User: The target is the cell shape determination protein CcmA from Candidatus Chloroploca: MLIRAGNVVLHTDAQVGGSIYVLGGALDVDGLIMGDLVVLDGWVTLGPTARIGGDLRIGNGTTRGSELALVEGSIISGLTLPVEQA

The starting design is a 92-residue minibinder: SEEEEEEIKELVKEIFKDGKGESAIIIIPPLEDGYNLIYIYSKDEISFLIVPEDVTITIRSDPDDPDILNVYLTSPDGEEKIIKFVVRPPPS

Co-folded model of the target and the binder:
Amino acid sequence: MLIRAGNVVLHTDAQVGGSIYVLGGALDVDGLIMGDLVVLDGWVTLGPTARIGGDLRIGNGTTRGSELALVEGSIISGLTLPVEQA
Amino acid sequence: SEEEEEEIKELVKEIFKDGKGESAIIIIPPLEDGYNLIYIYSKDEISFLIVPEDVTITIRSDPDDPDILNVYLTSPDGEEKIIKFVVRPPPS
Repeated sequence: MLIRAGNVVLHTDAQVGGSIYVLGGALDVDGLIMGDLVVLDGWVTLGPTARIGGDLRIGNGTTRGSELALVEGSIISGLTLPVEQA
Repeated sequence: SEEEEEEIKELVKEIFKDGKGESAIIIIPPLEDGYNLIYIYSKDEISFLIVPEDVTITIRSDPDDPDILNVYLTSPDGEEKIIKFVVRPPPS
């Protein structure tokens, strides 16, 4: 599923079985991501109920509240898409 | 802007090129003209829905089926539409 929106909310009862890729826009995370959260660009807010089963990968985006969330893997910076070109 | 849509489709193809076969949620900025867009992937088909910029998108798990995500489209006037999205693990 691809969402092109200015504001997206992952509700506290949400359980995403895969990964979430943020290429821009705004995402509020209050639920569970079983895979990775990849923030290449955009504005992500992690709430105190947010859980990430994999890694939090941060490229050029802004991520707030990573200290409030439970990240089971690692927090990784400097990520780029494999074939993304400007 | 059709040129921007084509760039987005190519970007999505590159993200899924790893062949993991997982369903993923990809969030990108709205179009310059203030429209929001939802791309729906099912069995190698790509569909999309254009919604107004002021629509809030909320993702919740279906209480009866953990493989289903309910996508709520909420207008500022309180009108709500629900789209069900089936998320299946990739075959091993």

Where do they meet?

Model: Both the structures and the binding outcomes here are computed, not measured. Binder strand 1 (residues 24 to 28) forms backbone hydrogen bonds with two target stretches, Met1 to Ala5 and Ser19 to Gly24. Binder strand 4 (57 to 61) follows target Val9 to Gln15, and helix 1 covers target Leu2, Arg4, Tyr21 and Leu23.

User: What does Glu22Asp/Ile25Leu/Ile28Val do to the binder?

Model: Computed binding is about level, so the starting design stays. In strand 1, Leu25 loses contact with target Val16 and Val28 with target Leu2, but both keep their backbone bonds. Loop residue 22 has no steady partner either way.

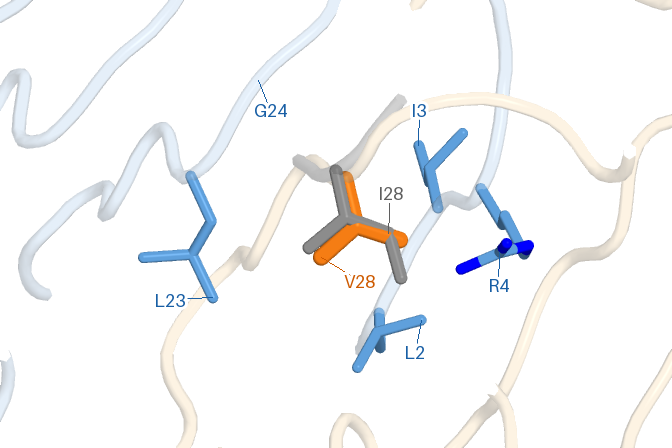
Ile28Val, with the old side chain gray, the new one orange, and target residues including Leu2, Arg4 and Leu23 blue. Dashes in these pictures mark polar contacts in a single prediction; a bond that most other predictions lack is treated as absent in the text.

User: And Ala24Glu/Ile38Tyr/Ser61Ala?

Model: It comes out behind in the prediction, with no reliable placement on the target. Ala24 lay against target Tyr21, loop residue Ile38 grazed the target's first residues, and Ser61 bonded to the backbone of target Asp13 and Gln15. Losing that hydroxyl may hurt, but the substitutions cannot be separated.

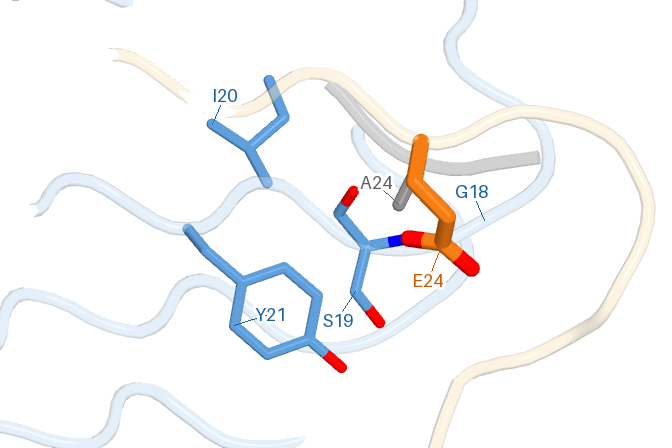
Ala24Glu beside target Gly18 to Tyr21.

User: What about Ser23Pro alone?

Model: Predicted binding is stronger, making this the best design so far. Serine only brushed target Gly18 and Ser19, whereas proline rests against target Tyr21, and binder Ala24 gains a backbone bond to target Ser19. Proline may also stiffen the loop entering strand 1.

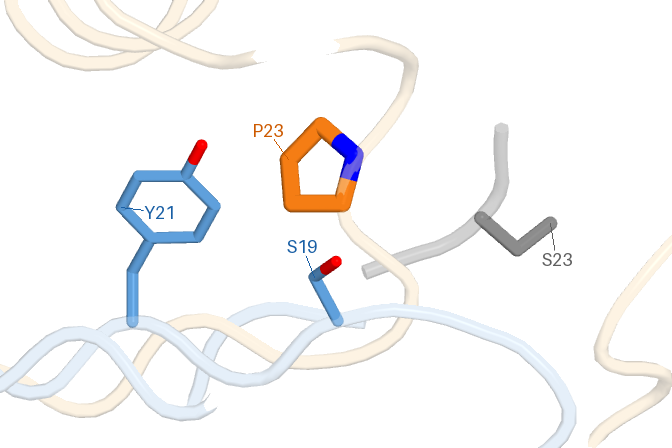
Ser23Pro near target Ser19 and Tyr21, with the old binder laid onto the new pose.

User: How does Ile25Val/Leu37Ala/Ile59Arg fare?

Model: Computed binding goes down sharply, and no dependable complex emerges. Ile25 touched target Met1, Val16 and Ile20, loop residue Leu37 met target Arg4, and Ile59 sat against target Val8 and Leu10. A charge in that last hydrophobic patch is a plausible cause.

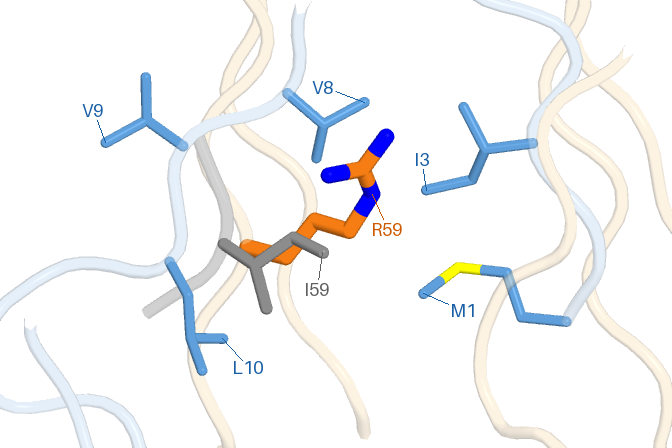
Ile59Arg near target Ile3, Val8 and Leu10, with the variant laid onto the earlier pose.

User: And Ile59Leu by itself?

Model: It is inferior by the score. Leucine keeps the backbone bonds to target Val9 and His11 and reaches target Ile3, but binder Ile57 loses Ile3, suggesting the two compete for space. The salt bridge from binder Lys20 to target Asp55 also goes.

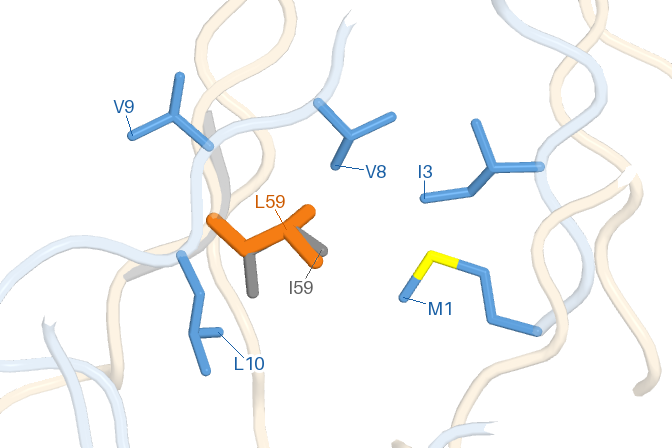
Ile59Leu beside target Ile3, Val8 and Leu10.

User: What happens with Thr58Pro/Arg60Leu/Pro66Gln?

Model: Predicted binding is far weaker, and the pose is uncertain. Thr58 contacted target Val9 and His11, Arg60 formed a salt bridge with target Asp13, and loop residue Pro66 skimmed target Gln15. Proline probably distorts strand 4, and leucine cannot replace the charge.

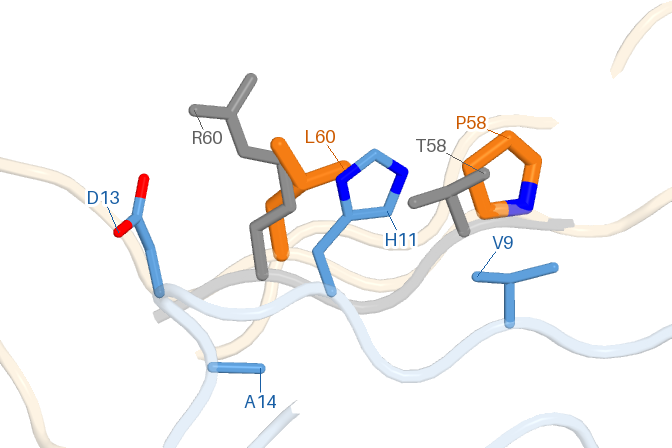
Arg60Leu and Thr58Pro near target Val9, His11 and Asp13.

User: What does Glu14Gln/Gly19Asn/Leu31Ala give?

Model: The prediction is essentially unchanged, so these are not kept. In the helix, Gln14 gives up target Val83, and Asn19 only grazes target Ser19 and Tyr21. Loop residue 31 loosens its contact with target Arg4. The lost contacts appear dispensable.

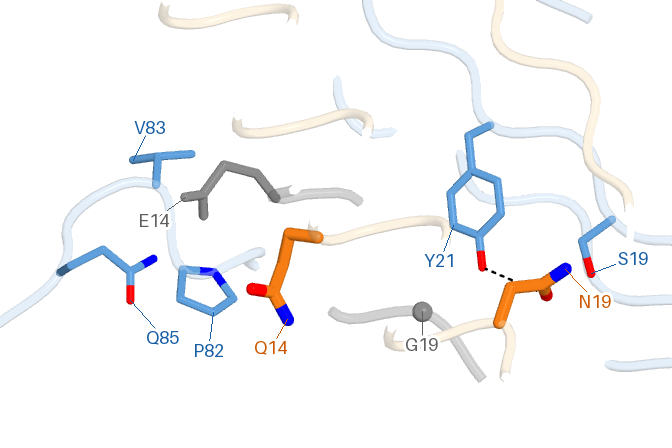
Glu14Gln and Gly19Asn near target Ser19, Tyr21, Val83 and Gln85.

User: And Val12Ala/Ile25Pro/Leu69His?

Model: This round comes out far behind in the prediction, without a trustworthy pose. Helix residue Val12 and strand 5 residue Leu69 made only marginal contacts, but Ile25 paired with the backbone of target Ser19 and Tyr21. Proline lacks an amide hydrogen and probably breaks that pairing.

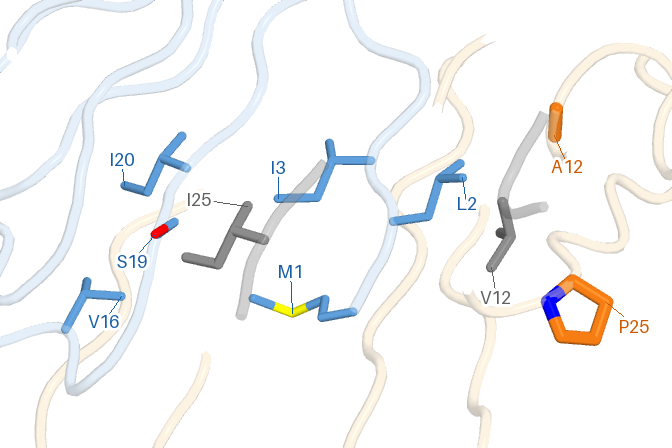
Ile25Pro and Val12Ala near target Leu2, Val16 and Ser19, with the variant laid onto the earlier pose.

User: What about Leu11Ile/Ile57Val/Ile59Leu?

Model: Computed binding goes up, and all three join Pro23. Helix residue 11 still meets target Leu23. Val57 releases target Ile3 and adds a backbone bond to target Asn7, while Leu59 reaches Ile3. Since Ile59Leu alone fell behind, the smaller Val57 may make room for it, though Ile11 could contribute.

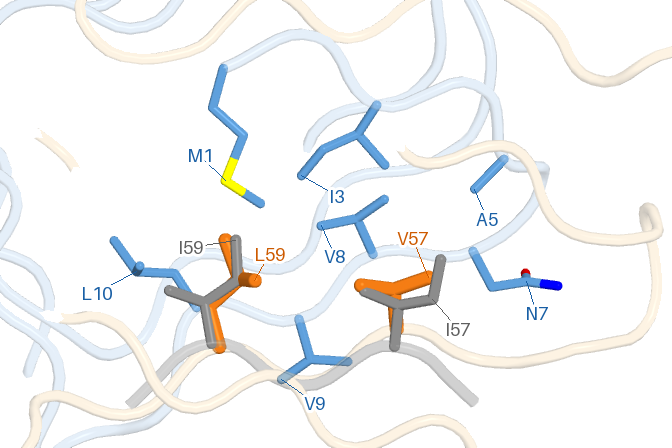
Ile59Leu and Ile57Val beside target Ile3, Asn7, Val8 and Leu10.

User: How does Gly19Asn/Ala24Val/Glu53Asn do?

Model: It is superior by the score and becomes the best design so far. Asn19 hydrogen-bonds to target Tyr21, and Val24 leans on that tyrosine while losing its backbone bond to target Ser19. Loop residue 53 keeps its bond to target Asn7. Gly19Asn also appeared in a level round, so any benefit may depend on its neighbors.

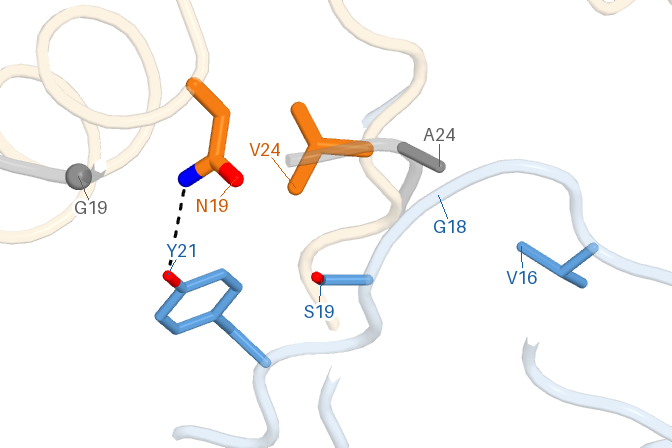
Ala24Val and Gly19Asn near target Gly18, Ser19 and Tyr21.

User: And Glu22Arg/Ile28Ala/Leu37Asp?

Model: This comes out ahead in the prediction and is carried forward. Ala28 loses target Leu2 but stays paired with target Ile3 and Ala5, while binder Ile26 picks up Leu2 and binder Leu49 reaches Ile3. Loop residues 22 and 37 have no steady contacts before or after, so the source of the gain is unclear.

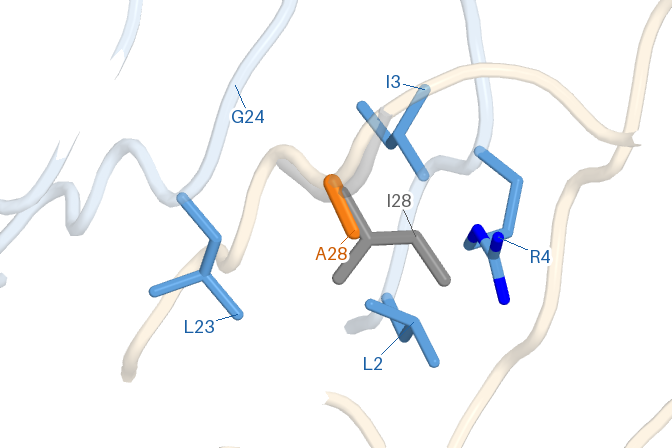
Ile28Ala beside target Leu2, Arg4 and Leu23.

User: What does Glu6Arg/Asn36Phe/Ser61Thr do?

Model: Predicted binding is much weaker. Helix residue 6 stays clear of the target, and Thr61 keeps serine's contacts. Loop residue Phe36 newly meets target Gly6 and Val8, while binder Glu5, Val12 and Val24 lose links to target Arg4, Leu2 and Met1 respectively. The ring may unsettle the interface.

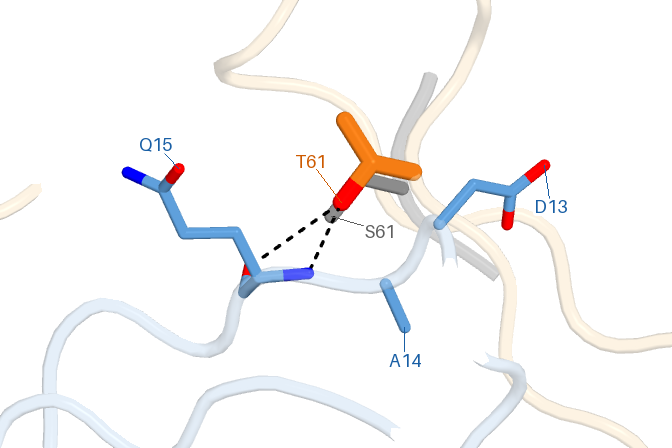
Ser61Thr near target Asp13, Ala14 and Gln15.

User: And Ile26Leu/Pro29Tyr/Val55Trp?

Model: It is far inferior by the score, and the binder cannot be placed reliably. Ile26 contacted target Leu2 and Leu23. In the loops, Pro29 fitted against target Leu23 and Gly24, and Val55 brushed target Asn7. The large aromatic replacements may not fit.

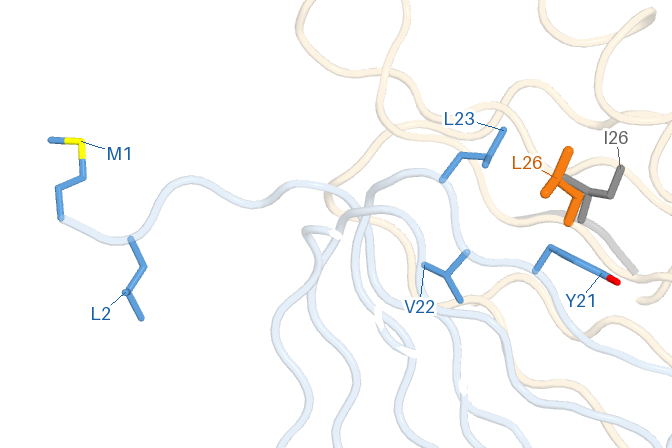
Ile26Leu near target Leu2, Tyr21 and Leu23.

User: What about Ile26Leu/Leu31Ile/Arg60Asn?

Model: Computed binding goes down. Leu26 keeps its backbone bonds but loses target Leu23, while Ile31 settles against target Arg4. Asn60 trades the salt bridge with target Asp13 for hydrogen bonds to target His11 and Ala14. Either loss could explain the drop.

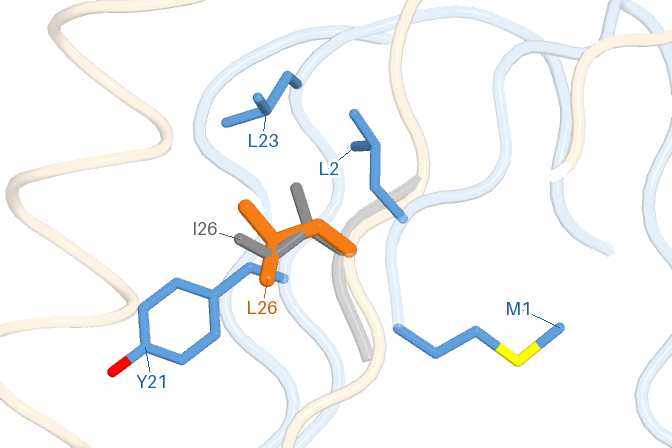
Ile26Leu beside target Met1, Leu2, Tyr21 and Leu23.

User: How does Phe16Ile/Ile25Val/Phe48Leu fare?

Model: It comes out behind in the prediction. Val25 no longer reaches target Val16, and helix residue 16 loses its faint contact with target Met1 and Leu2. In strand 3, Leu48 still meets target Leu2, but Leu49 loses target Ile3. The smaller side chains may leave gaps.

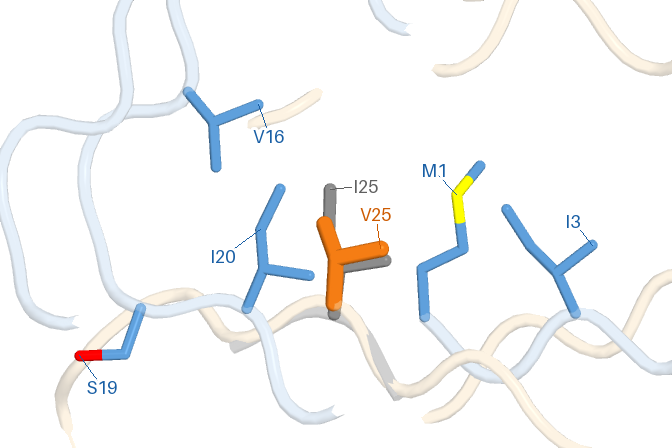
Ile25Val near target Ile3, Val16 and Ile20.

User: And Asp18Glu/Ser61Thr/Pro90Ala?

Model: Predicted binding is stronger, giving a new best design so far. Helix residue Glu18 just reaches target Tyr21 and Leu81, and loop residue 90 stays clear. Like serine, Thr61 touches target Ala14 and bonds to the backbone of target Gln15. These contacts do not explain the gain, though it suggests Thr61 alone did not cause the earlier large drop.

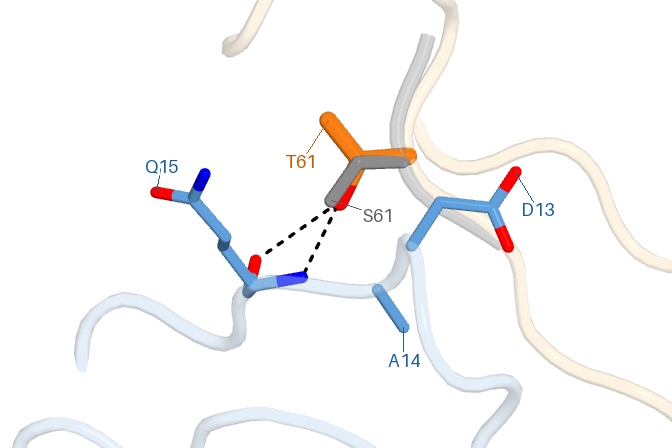
Ser61Thr beside target Asp13, Ala14 and Gln15.

User: What happens with Asn36Phe/Leu73Phe/Val87Phe?

Model: Computed binding goes down. Previously unengaged loop residues 36 and 87 now meet the target, Phe36 at Val8 and Phe87 at Val16 and Gly17, while Phe73 in strand 5 stays clear. The pose shifts, and binder Glu5, Val12 and Val24 lose the same links as in the other Phe36 round, casting suspicion on that substitution.

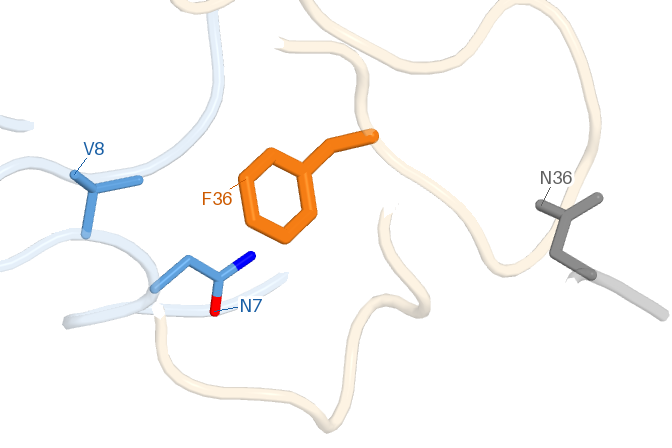
Asn36Phe near target Asn7 and Val8, with the old binder laid onto the new pose.

User: Which design is best overall?

Model: The one from the Asp18Glu/Ser61Thr/Pro90Ala round, which comes out far ahead of the start in the prediction and has a confidently modeled interface: SEEEEEEIKEIVKEIFKENKGRPVIIIAPPLEDGYNDIYIYSKDEISFLIVPNDVTVTLRTDPDDPDILNVYLTSPDGEEKIIKFVVRPAPS

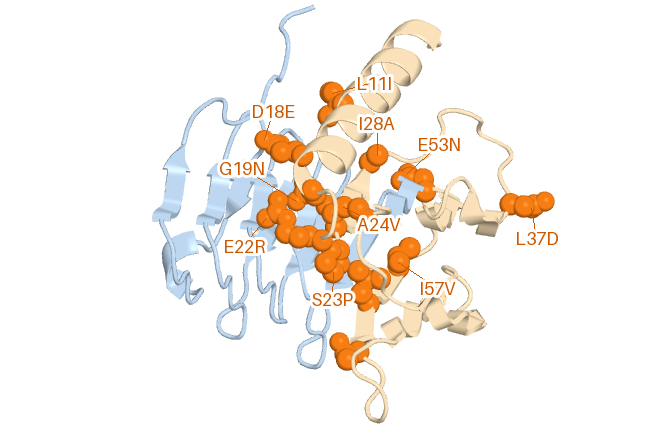
The final complex, with the target pale blue, the binder pale orange, and side chains that differ from the start as orange spheres.

User: What does this target want from a binder?

Model: The predictions favor backbone pairing through binder residues 24 to 28 and 57 to 59, joined by strand 3 along target Leu2 to Arg4. Hydrophobic side chains support that pairing: isoleucine at binder 25, 26 and 27, and Val57 together with Leu59 over target Ile3, Val8 and Leu10. Alanine suffices at binder 28.

Around that core, they favor Pro23, the only gain isolated by a single substitution, with Asn19 and Val24 against target Tyr21. The best design also has Glu5 opposite target Arg4, Arg60 opposite target Asp13, and a small hydroxyl side chain at binder 61.

They disfavor Leu59 beside Ile57. With less certainty, because the substitutions came in groups, they also disfavor proline within the pairing strands, a charge at 59, valine at 25, leucine at 26, losing Arg60, and bulky aromatics at binder loop positions 29, 36 and 55.